Nanobody design against a DUF433 domain-containing protein

The target is a DUF433 domain-containing protein from Pedobacter, possibly represented here by a single domain.

Target sequence: MKSQESKLLERITFIPGLMGGKPTIRGNRFTVIDIMELLSSGMTHEQILEEHPILEADDIKAALVFSTKQLRDEYVSSPVFQTIQKYNFVLKFPAINLQEI

Starting nanobody (VHH): QVQLQESGGGSVQAGGSLKLSCAASGRTSEIALMGWFRQAPGQDREFVATITRRGKTEYADSVKGRFTISRDNAKNTGYLQMNSLKPEDTAVYYCAAARSSLSTEEDAFDYWGQGTQVTVSS

Folding the sequences together gives this model.
């Protein structure tokens, strides 16, 4: 049995030659970025679905889940994040004499 | 994947009217916006009008009150009714379609027709 998030992520496709290989929605010429830009422009889910009949409600959810996962993975693995964590530890516990960069 | 074909162009005298049509075929469910652009000789292509599936319209200032864009979503066809035509309306008119309703900028349009000539004589 697959989780709701796992089922949603199956809607995200990576097809060579389609939209430059960007993440697309169920193999259509519509990208995750296209959905995110519509949302950031202030469109509601209903407005997006009314204007874009190729999309389904779960496609918008899938784009949000995928984007959140990408941000979480990059943030945790980023050299900037590792550096910030090291400095935050020193800043939060200044009484501990740790010399790390 | 989407093809657009204009029709209805031609020559008219100033003050006359023409109605352009744009028939879309192929994967027409990809189309969010339909629009019209035009290009006069020696000039950059310019925006004329757009319409969303729900019927929200935008017009260039130069055509407001004279041109009316419409679409029939069931027939996947767009229309541009041009009234009170002036010699400066002379141009090749292009139908265009966009996958996203986000922007009416020329570079946001994914599909273009071949163009139809409109000539307005004084």
């Amino acid at each position: 049995m697959k989780s709701q998030e796992s089922k949603l992520l199956e809607r995200i496709t990576f097809i060579p030659g389609l939209m430059g290989g960007k993440p697309t929605i169920r193999g259509n010429r519509f990208t995750v970025i296209d959905i995110m830009e519509l949302l950031s422009s202030g469109m509601t889910h209903e407005q997006i679905l009314e204007e874009h009949p190729i999309l389904e409600a779960d496609d918008i959810k899938a784009a949000l889940v995928f984007s959140t996962k990408q941000l979480r993975d990059e943030y945790v693995s980023s050299p900037v994040f590792q550096t910030i964590q090291k400095y935050n530890f020193v800043l939060k516990f200044p009484a501990i004499n740790l010399q790390e960069i | 994947q989407v093809q657009l074909q204009e029709s209805g162009g031609g020559s008219v005298q100033a003050g006359g009217s023409l109605k352009l049509s744009c028939a879309a075929s192929g994967r027409t469910s990809e189309i969010a916006l339909m629009g019209w652009f035009r290009q006069a000789p020696g000039q950059d292509r310019e925006f004329v009008a757009t319409i969303t599936r729900r019927g929200k319209t935008e017009y260039a200032d130069s055509v407001k009150g004279r041109f009316t864009i419409s679409r029939d979503n069931a027939k996947n066809t767009g229309y541009l009714q041009m009234n009170s035509l002036k010699p400066e309306d002379t141009a090749v008119y292009y139908c265009a379609a966009a996958r996203s309703s986000l922007s009416t900028e020329e570079d946001a349009f994914d599909y273009w027709g071949q163009g139809t000539q409109v000539t307005v004589s004084s």

The target's site combines helical residues (Asp34, Glu37, Leu38, Ser41, Glu50, Glu51) with loop residues (Met19, Gly27 to Phe30, Met43, His52 to Ile54). The binder meets it with three loops, CDR1, CDR2 and CDR3. Numbering runs sequentially along each chain, without an antibody scheme.

All structures and binding outcomes here are computational estimates, and none has been measured. Each mutant changes the binder and is compared with the baseline, the best design so far.

1. What happens when p.Arg53Pro in CDR2 accompanies p.Arg99Lys in CDR3? Result: the pair is predicted to impair binding severely. In the baseline, binder Arg53 lies against target Glu51 and Pro53, with a backbone hydrogen bond to the former, while binder Arg99 forms a salt bridge with target Asp34. The mutant cannot be placed reliably. Proline may distort the loop, or lysine may replace arginine poorly.

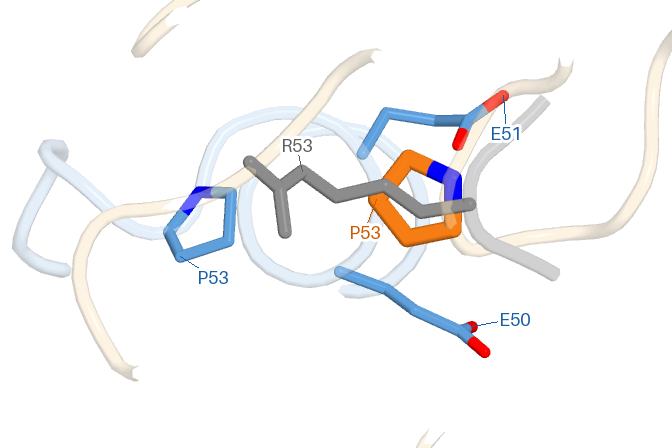
The change p.Arg53Pro is shown with target Glu50, Glu51 and Pro53, with the old side chain gray, the new one orange and target residues blue. Dashes in these pictures mark polar contacts in a single prediction; a bond that most other predictions lack is treated as absent in the text.

2. How do two glutamines fare, p.Ser29Gln in CDR1 and p.Arg99Gln in CDR3? Result: the mutant scores below the baseline. Binder position 29 only grazes target Pro53 and Ile54, before and after. Binder Gln99 still meets target Arg29 but loses the hydrogen bond to its backbone, the contact with target Met19 and the bridge to target Asp34. Binder Glu30 also leaves target Arg29. Position 99 seems the likelier cause.

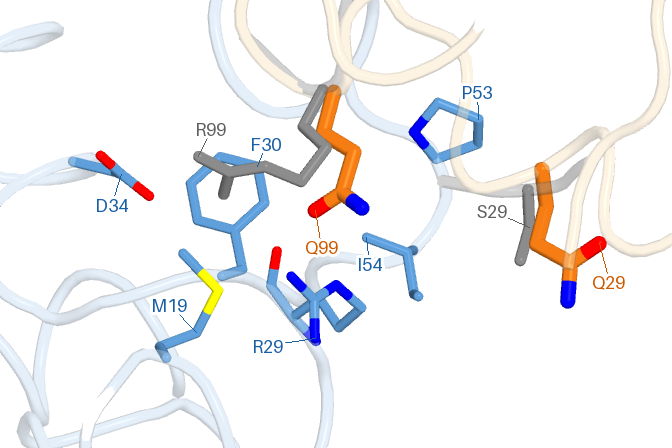
The changes p.Ser29Gln and p.Arg99Gln appear with target Met19, Arg29, Asp34, Pro53 and Ile54.

3. What about larger side chains, p.Thr52Arg in CDR2 and p.Leu102Tyr in CDR3? Result: they are computed to be strongly unfavorable. Binder Thr52 hydrogen-bonds to target Glu51, and binder Leu102 rests on target Glu37 and Leu38. No dependable complex emerges for the mutant, so crowding at either position is only a possibility.

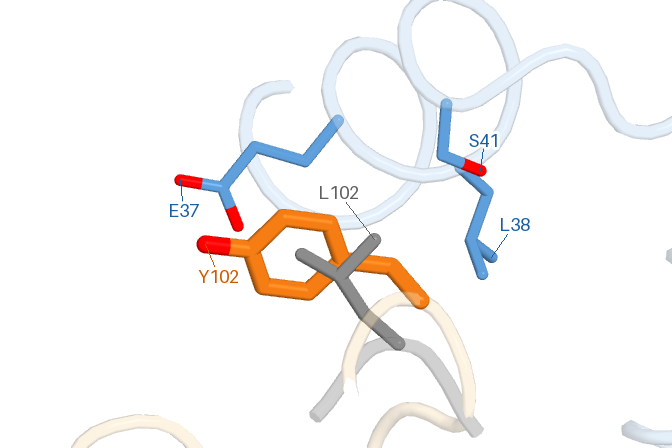
The change p.Leu102Tyr is drawn with target Glu37, Leu38 and Ser41.

4. What follows from p.Arg53Phe in CDR2 with p.Leu102Ser in CDR3? Result: this mutant scores far below the baseline. Its placement is uncertain, leaving the new contacts unknown. Serine offers much less nonpolar surface than leucine to target Leu38, which may matter, but its effect cannot be separated from that of phenylalanine.

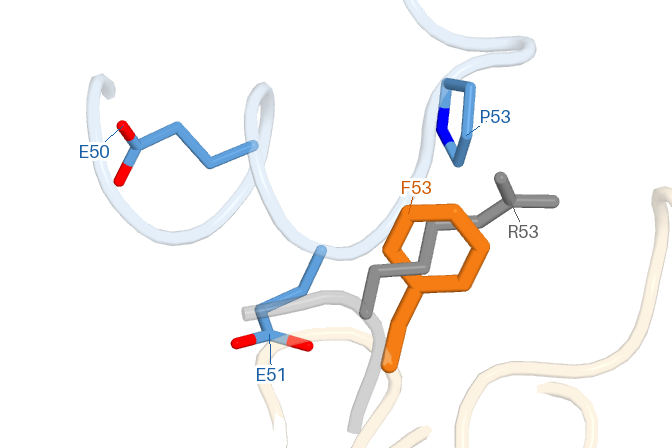
Target Glu50, Glu51 and Pro53 accompany p.Arg53Phe.

5. What does a charge reversal in CDR2, p.Arg54Asp, do? Result: it is predicted to impair binding greatly. Binder Arg54 lies along target Glu50 and Glu51, forming a salt bridge with the first. The mutant has no trustworthy bound arrangement, plausibly because aspartate is too short to fill that space and is repelled by both acids.

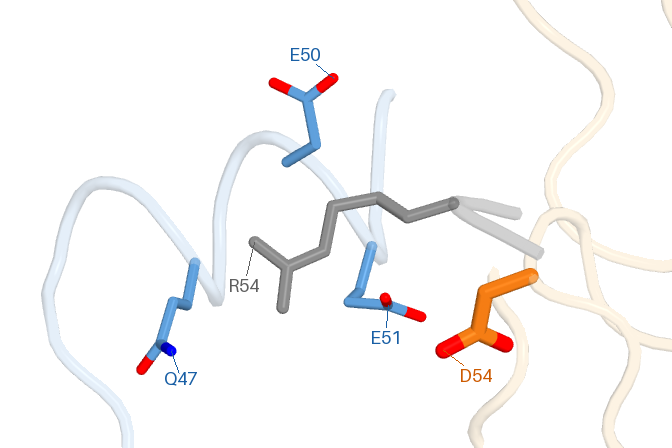
The change p.Arg54Asp is shown with target Gln47, Glu50 and Glu51.

6. How does trimming two side chains, p.Glu30Asp in CDR1 and p.Ser101Ala in CDR3, turn out? Result: the pair is computed to be highly unfavorable. Binder Glu30 leans on target Arg29, and binder Ser101 hydrogen-bonds to target His52 through both backbone and side chain. The mutant's position is unresolved. Aspartate's shorter reach or alanine's missing hydroxyl could be responsible.

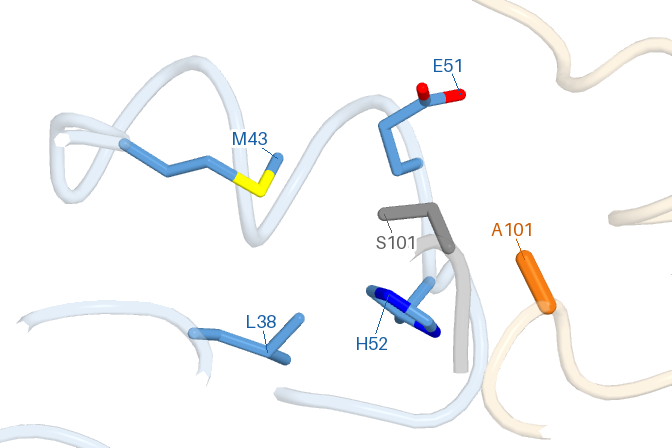
The change p.Ser101Ala appears with target Leu38, Met43, Glu51 and His52.

7. What comes of p.Ser29Arg and p.Ala32Ser, both in CDR1? Result: they are predicted to improve binding, and both enter the baseline. Where serine hardly reached the target, binder Arg29 now lies against target Pro53 and hydrogen-bonds to its backbone. Binder Ser32 exchanges alanine's contact with target His52 for a hydrogen bond to the backbone of target Glu51. Both donors appear to suit this exposed backbone, though neither is tested alone.

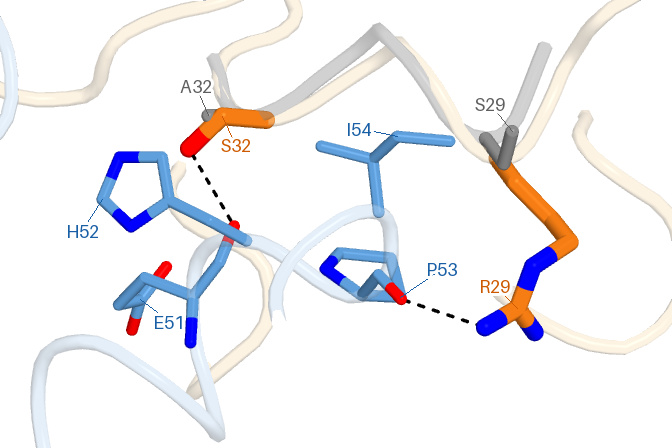
The changes p.Ser29Arg and p.Ala32Ser are drawn with target Glu51 through Ile54.

8. What does an aromatic ring in CDR1, p.Glu30Tyr, bring? Result: the mutant scores far below the baseline. Binder Glu30 only brushes target Arg29 at this stage, whereas tyrosine settles against target Pro53 and Ile54. Some contacts appear elsewhere, but binder Arg29 loses its hydrogen bond to target Pro53, and binder Arg99 no longer rests on target Arg29. The ring seems to rearrange the interface at a net cost.

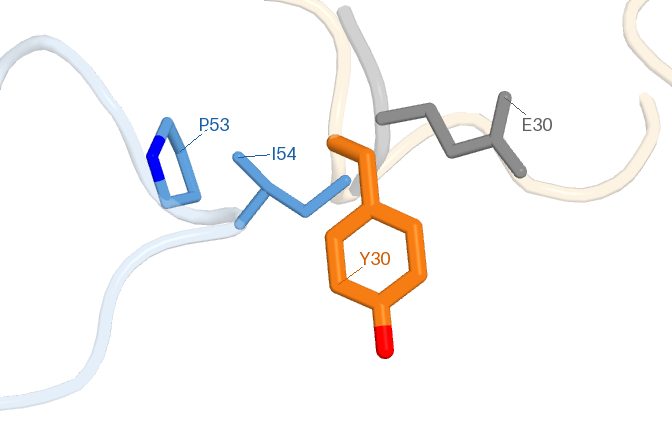
The change p.Glu30Tyr is shown with target Pro53 and Ile54, the old binder laid onto the new pose.

9. Where do p.Arg29Lys in CDR1 and p.Asp110Leu in CDR3 lead? Result: they are computed to be very unfavorable. Binder Lys29 still touches target Pro53 but lacks arginine's hydrogen bond, and binder position 110 stays at the fringe of target Arg29. Binder Thr52 loses its bond to target Glu51, and binder Ser101 its backbone bond to target His52. Despite some new contacts, the disturbed network may explain the drop, and either change could cause it.

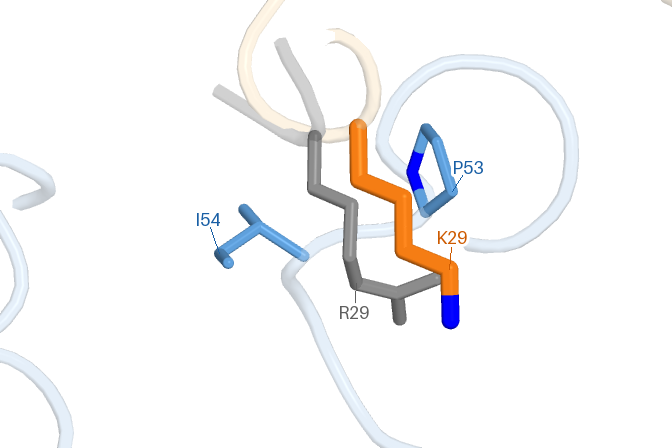
Target Pro53 and Ile54 accompany p.Arg29Lys.

10. How does CDR3 respond to p.Ser101Asp and p.Asp110Phe? Result: together they are predicted to impair binding sharply. The mutant cannot be positioned with confidence. Binder Asp110 has little target contact to lose, so suspicion falls on replacing the serine bonded to target His52 with an acid, in an already acidic site. The phenylalanine may also contribute.

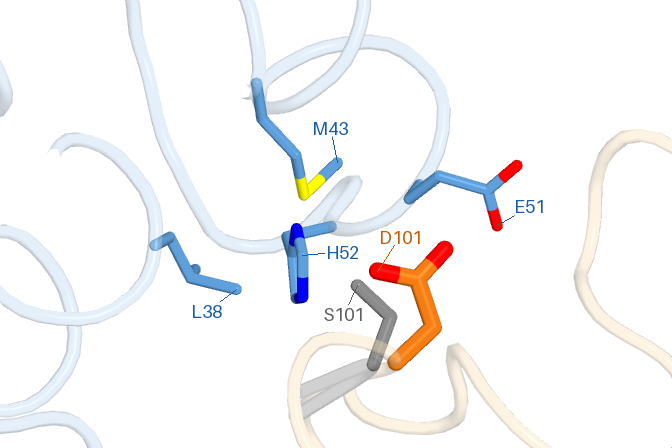
The change p.Ser101Asp appears with target Leu38, Met43, Glu51 and His52, the mutant laid onto the earlier design's pose.

11. What is the effect of p.Arg54Phe in CDR2? Result: the mutant scores far below the baseline. No reliable complex is predicted, and phenylalanine cannot reproduce arginine's salt bridge to target Glu50. Since a neutral ring and an acid both fare badly, positive charge probably matters here.

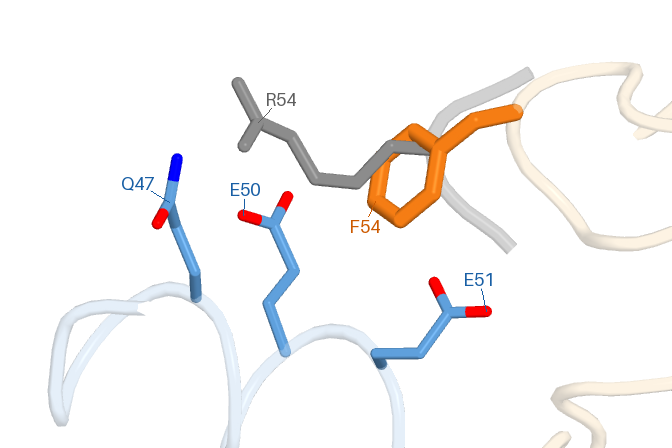
The change p.Arg54Phe is drawn with target Gln47, Glu50 and Glu51.

12. And what of p.Arg53Tyr, one position earlier in CDR2? Result: it is computed to be favorable and joins the baseline. Tyrosine keeps the backbone hydrogen bond to target Glu51 and the packing against target Glu51 and Pro53. Elsewhere, binder Arg27 gains a hydrogen bond to target Asn28, and binder Ser32 meets target His52. Aromatic rings often sit well on proline, which may help here. The earlier phenylalanine lacked the hydroxyl and came with a second change.

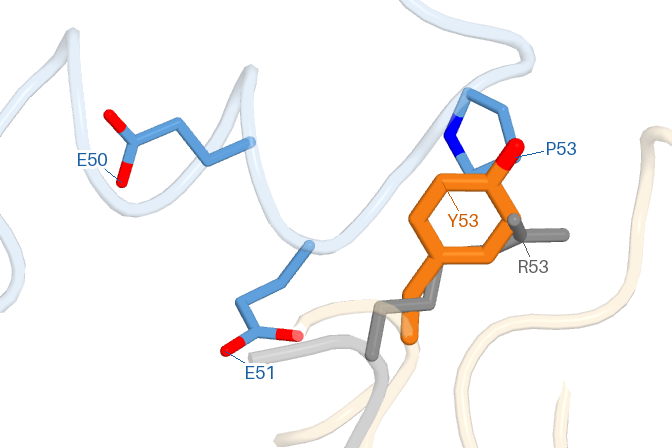
The change p.Arg53Tyr is shown with target Glu50, Glu51 and Pro53.

13. What happens with p.Thr52Tyr in CDR2 and p.Tyr111Trp in CDR3? Result: the mutant scores above the baseline, and both changes are kept. Each gives up a hydrogen bond, leaving binder Tyr52 against target Glu51 and binder Trp111 against target Arg29. Binder Glu30 trades a salt bridge with target Arg29 for a bond to its backbone, while binder Arg99 loses its own bond there, escapes the nearby like charge and reaches target Phe30. Broader packing and less repulsion may explain the joint gain.

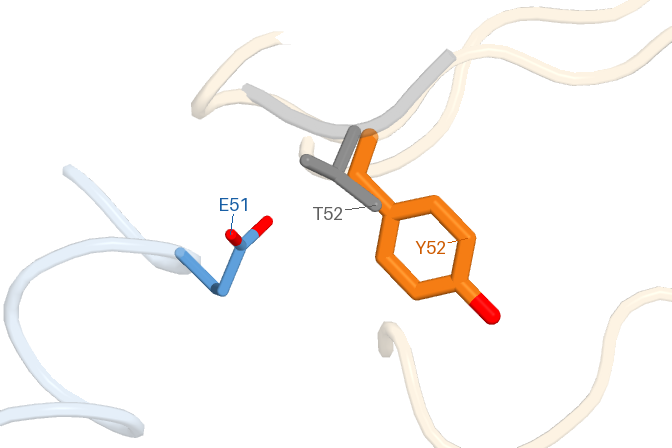
Target Glu51 accompanies p.Thr52Tyr.

14. How do p.Arg29Trp in CDR1 and p.Arg99Gln in CDR3 fare? Result: they are predicted to impair binding severely. Binder Arg29 now shares a backbone-to-backbone hydrogen bond with target Ile54, and tryptophan keeps only the packing there. Binder Gln99 reduces the salt bridge with target Asp34 to a hydrogen bond and leaves target Met19, Arg29 and Phe30. Other CDR1 contacts also disappear. This again points toward position 99 without isolating it.

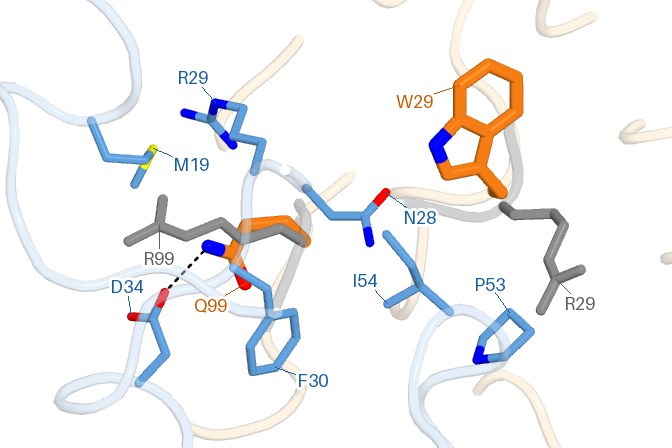
The changes p.Arg29Trp and p.Arg99Gln appear with target Met19, Arg29, Phe30, Asp34 and Ile54.

15. What follows when CDR1 takes p.Arg27Ser and p.Arg29Leu? Result: the mutant scores about level with the baseline, which stays in place. Binder Ser27 loses the hydrogen bond to target Asn28, while binder Leu29 preserves both packing and the backbone bond with target Ile54. Neither positive charge seems essential in this setting.

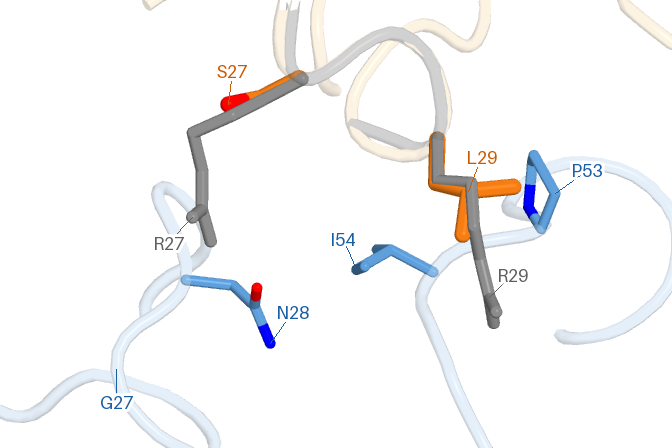
The changes p.Arg27Ser and p.Arg29Leu are drawn with target Gly27, Asn28, Pro53 and Ile54.

16. What does p.Ser32Gly do in CDR1? Result: it is computed to be strongly unfavorable. Binder Ser32 bonds to the backbone of target Glu51 and nestles against target His52. The mutant finds no convincing placement. Glycine has no side chain for either task, and its flexibility may also loosen the loop.

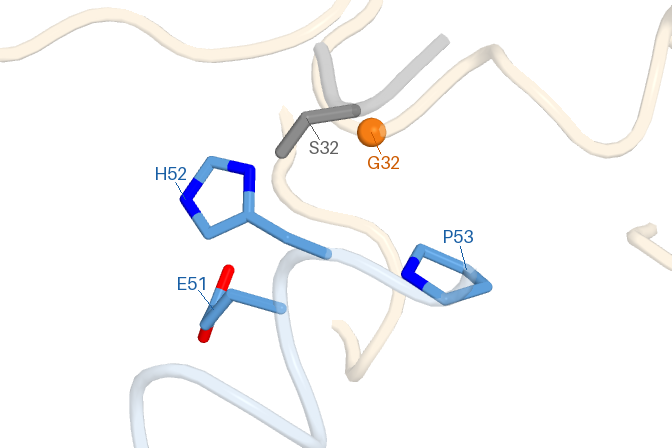
Target Glu51, His52 and Pro53 accompany p.Ser32Gly.

17. What does removing a CDR2 hydroxyl, p.Tyr52Phe, do? Result: predicted binding is essentially unchanged, and the baseline keeps tyrosine. Either ring lies against target Glu51, suggesting that the hydroxyl adds little.

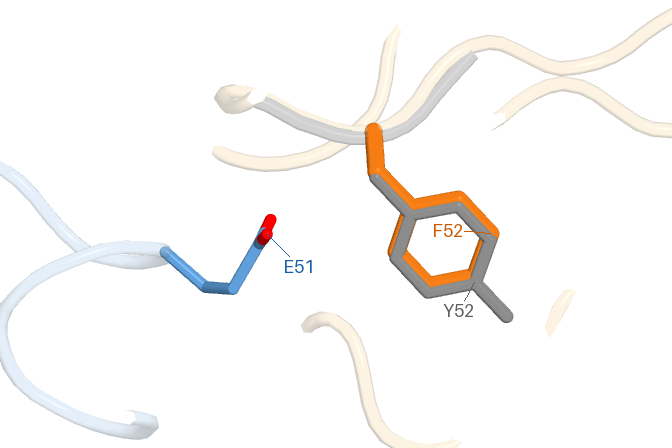
The change p.Tyr52Phe is shown with target Glu51.

18. How do two tyrosines turn out, p.Arg29Tyr in CDR1 and p.Arg99Tyr in CDR3? Result: this mutant scores far below the baseline. Binder Tyr99 retains contact with target Met19, Arg29 and Phe30, but offers target Asp34 a hydrogen bond and packing in place of a salt bridge. Binder Tyr29 touches target Ile54 without the backbone bond, and other CDR1 contacts vanish, as they did in the tryptophan mutant. Packing apparently cannot offset these combined losses.

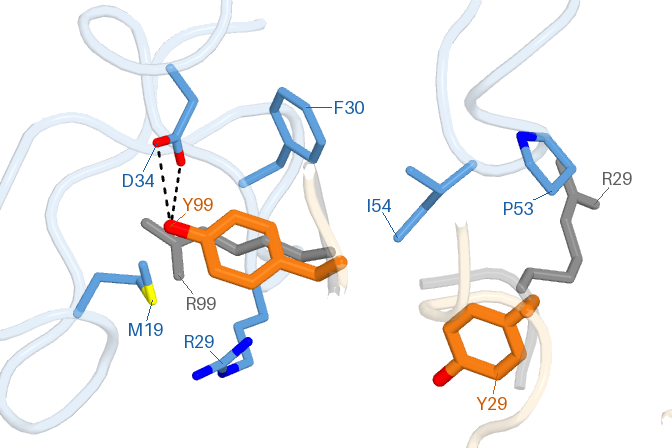
The changes p.Arg29Tyr and p.Arg99Tyr appear with target Met19, Arg29, Phe30, Asp34 and Ile54.

19. What comes of p.Glu30Phe in CDR1 with p.Tyr53Phe in CDR2? Result: the pair is predicted to impair binding greatly. In the baseline, binder Glu30 touches target Arg29 and bonds to its backbone, while binder Tyr53 engages target Glu51 and Pro53. The mutant's arrangement is too uncertain to read. The earlier p.Glu30Tyr makes a ring at position 30 suspect, but the lost hydroxyl at 53 may count too.

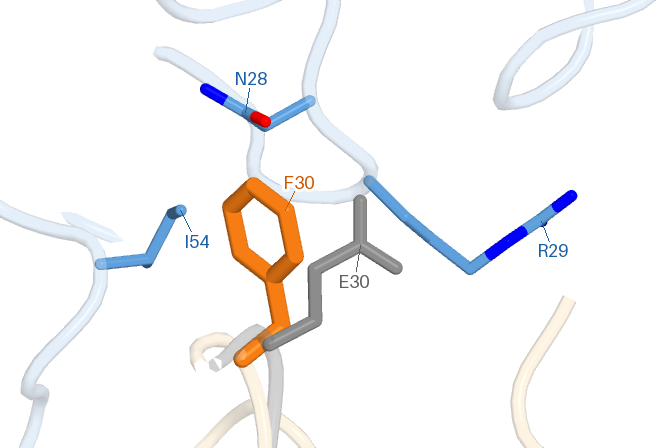
The change p.Glu30Phe is drawn with target Asn28, Arg29 and Ile54, the mutant laid onto the earlier design's pose.

The best design overall is mutant 13, carrying p.Ser29Arg, p.Ala32Ser, p.Thr52Tyr, p.Arg53Tyr and p.Tyr111Trp. It scores far above the starting nanobody, and its interface is predicted with confidence.

Final sequence: QVQLQESGGGSVQAGGSLKLSCAASGRTREISLMGWFRQAPGQDREFVATIYYRGKTEYADSVKGRFTISRDNAKNTGYLQMNSLKPEDTAVYYCAAARSSLSTEEDAFDWWGQGTQVTVSS

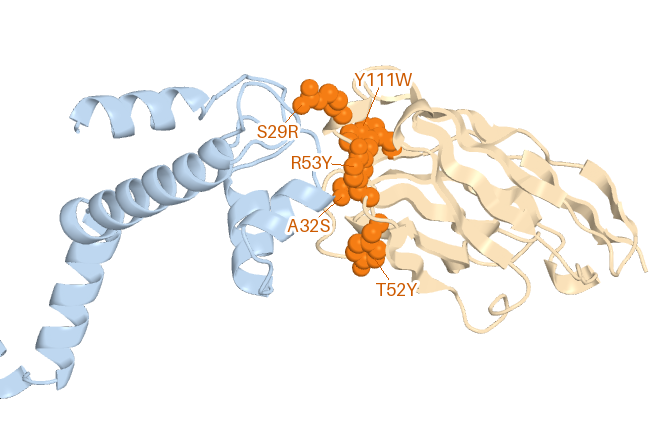
The whole final complex is shown with the target pale blue, the binder pale orange and side chains that differ from the start as orange spheres.

What, then, does this target want from a binder? The predictions favor arginines facing its acids: binder Arg54 at target Glu50 and Glu51, and binder Arg99 at target Asp34, where the long side chain also covers target Met19, Arg29 and Phe30. Single changes support the first, while the second rests on paired changes.

Along target Glu51 to Ile54, they favor small hydrogen-bonding serines at binder positions 32 and 101, tyrosine at 53, tyrosine or phenylalanine at 52, and a residue at 29 that preserves the backbone bond, such as arginine or leucine. Binder Glu30 and Trp111 meet target Arg29, and binder Leu102 covers target Glu37 and Leu38, although binder positions 29, 101, 102 and 111 are never changed alone.

The predictions argue most directly against an acid or phenylalanine at binder position 54, glycine at 32 and tyrosine at 30. More tentatively, they discourage replacing binder Arg99, Ser101 or Leu102, or putting proline at 53.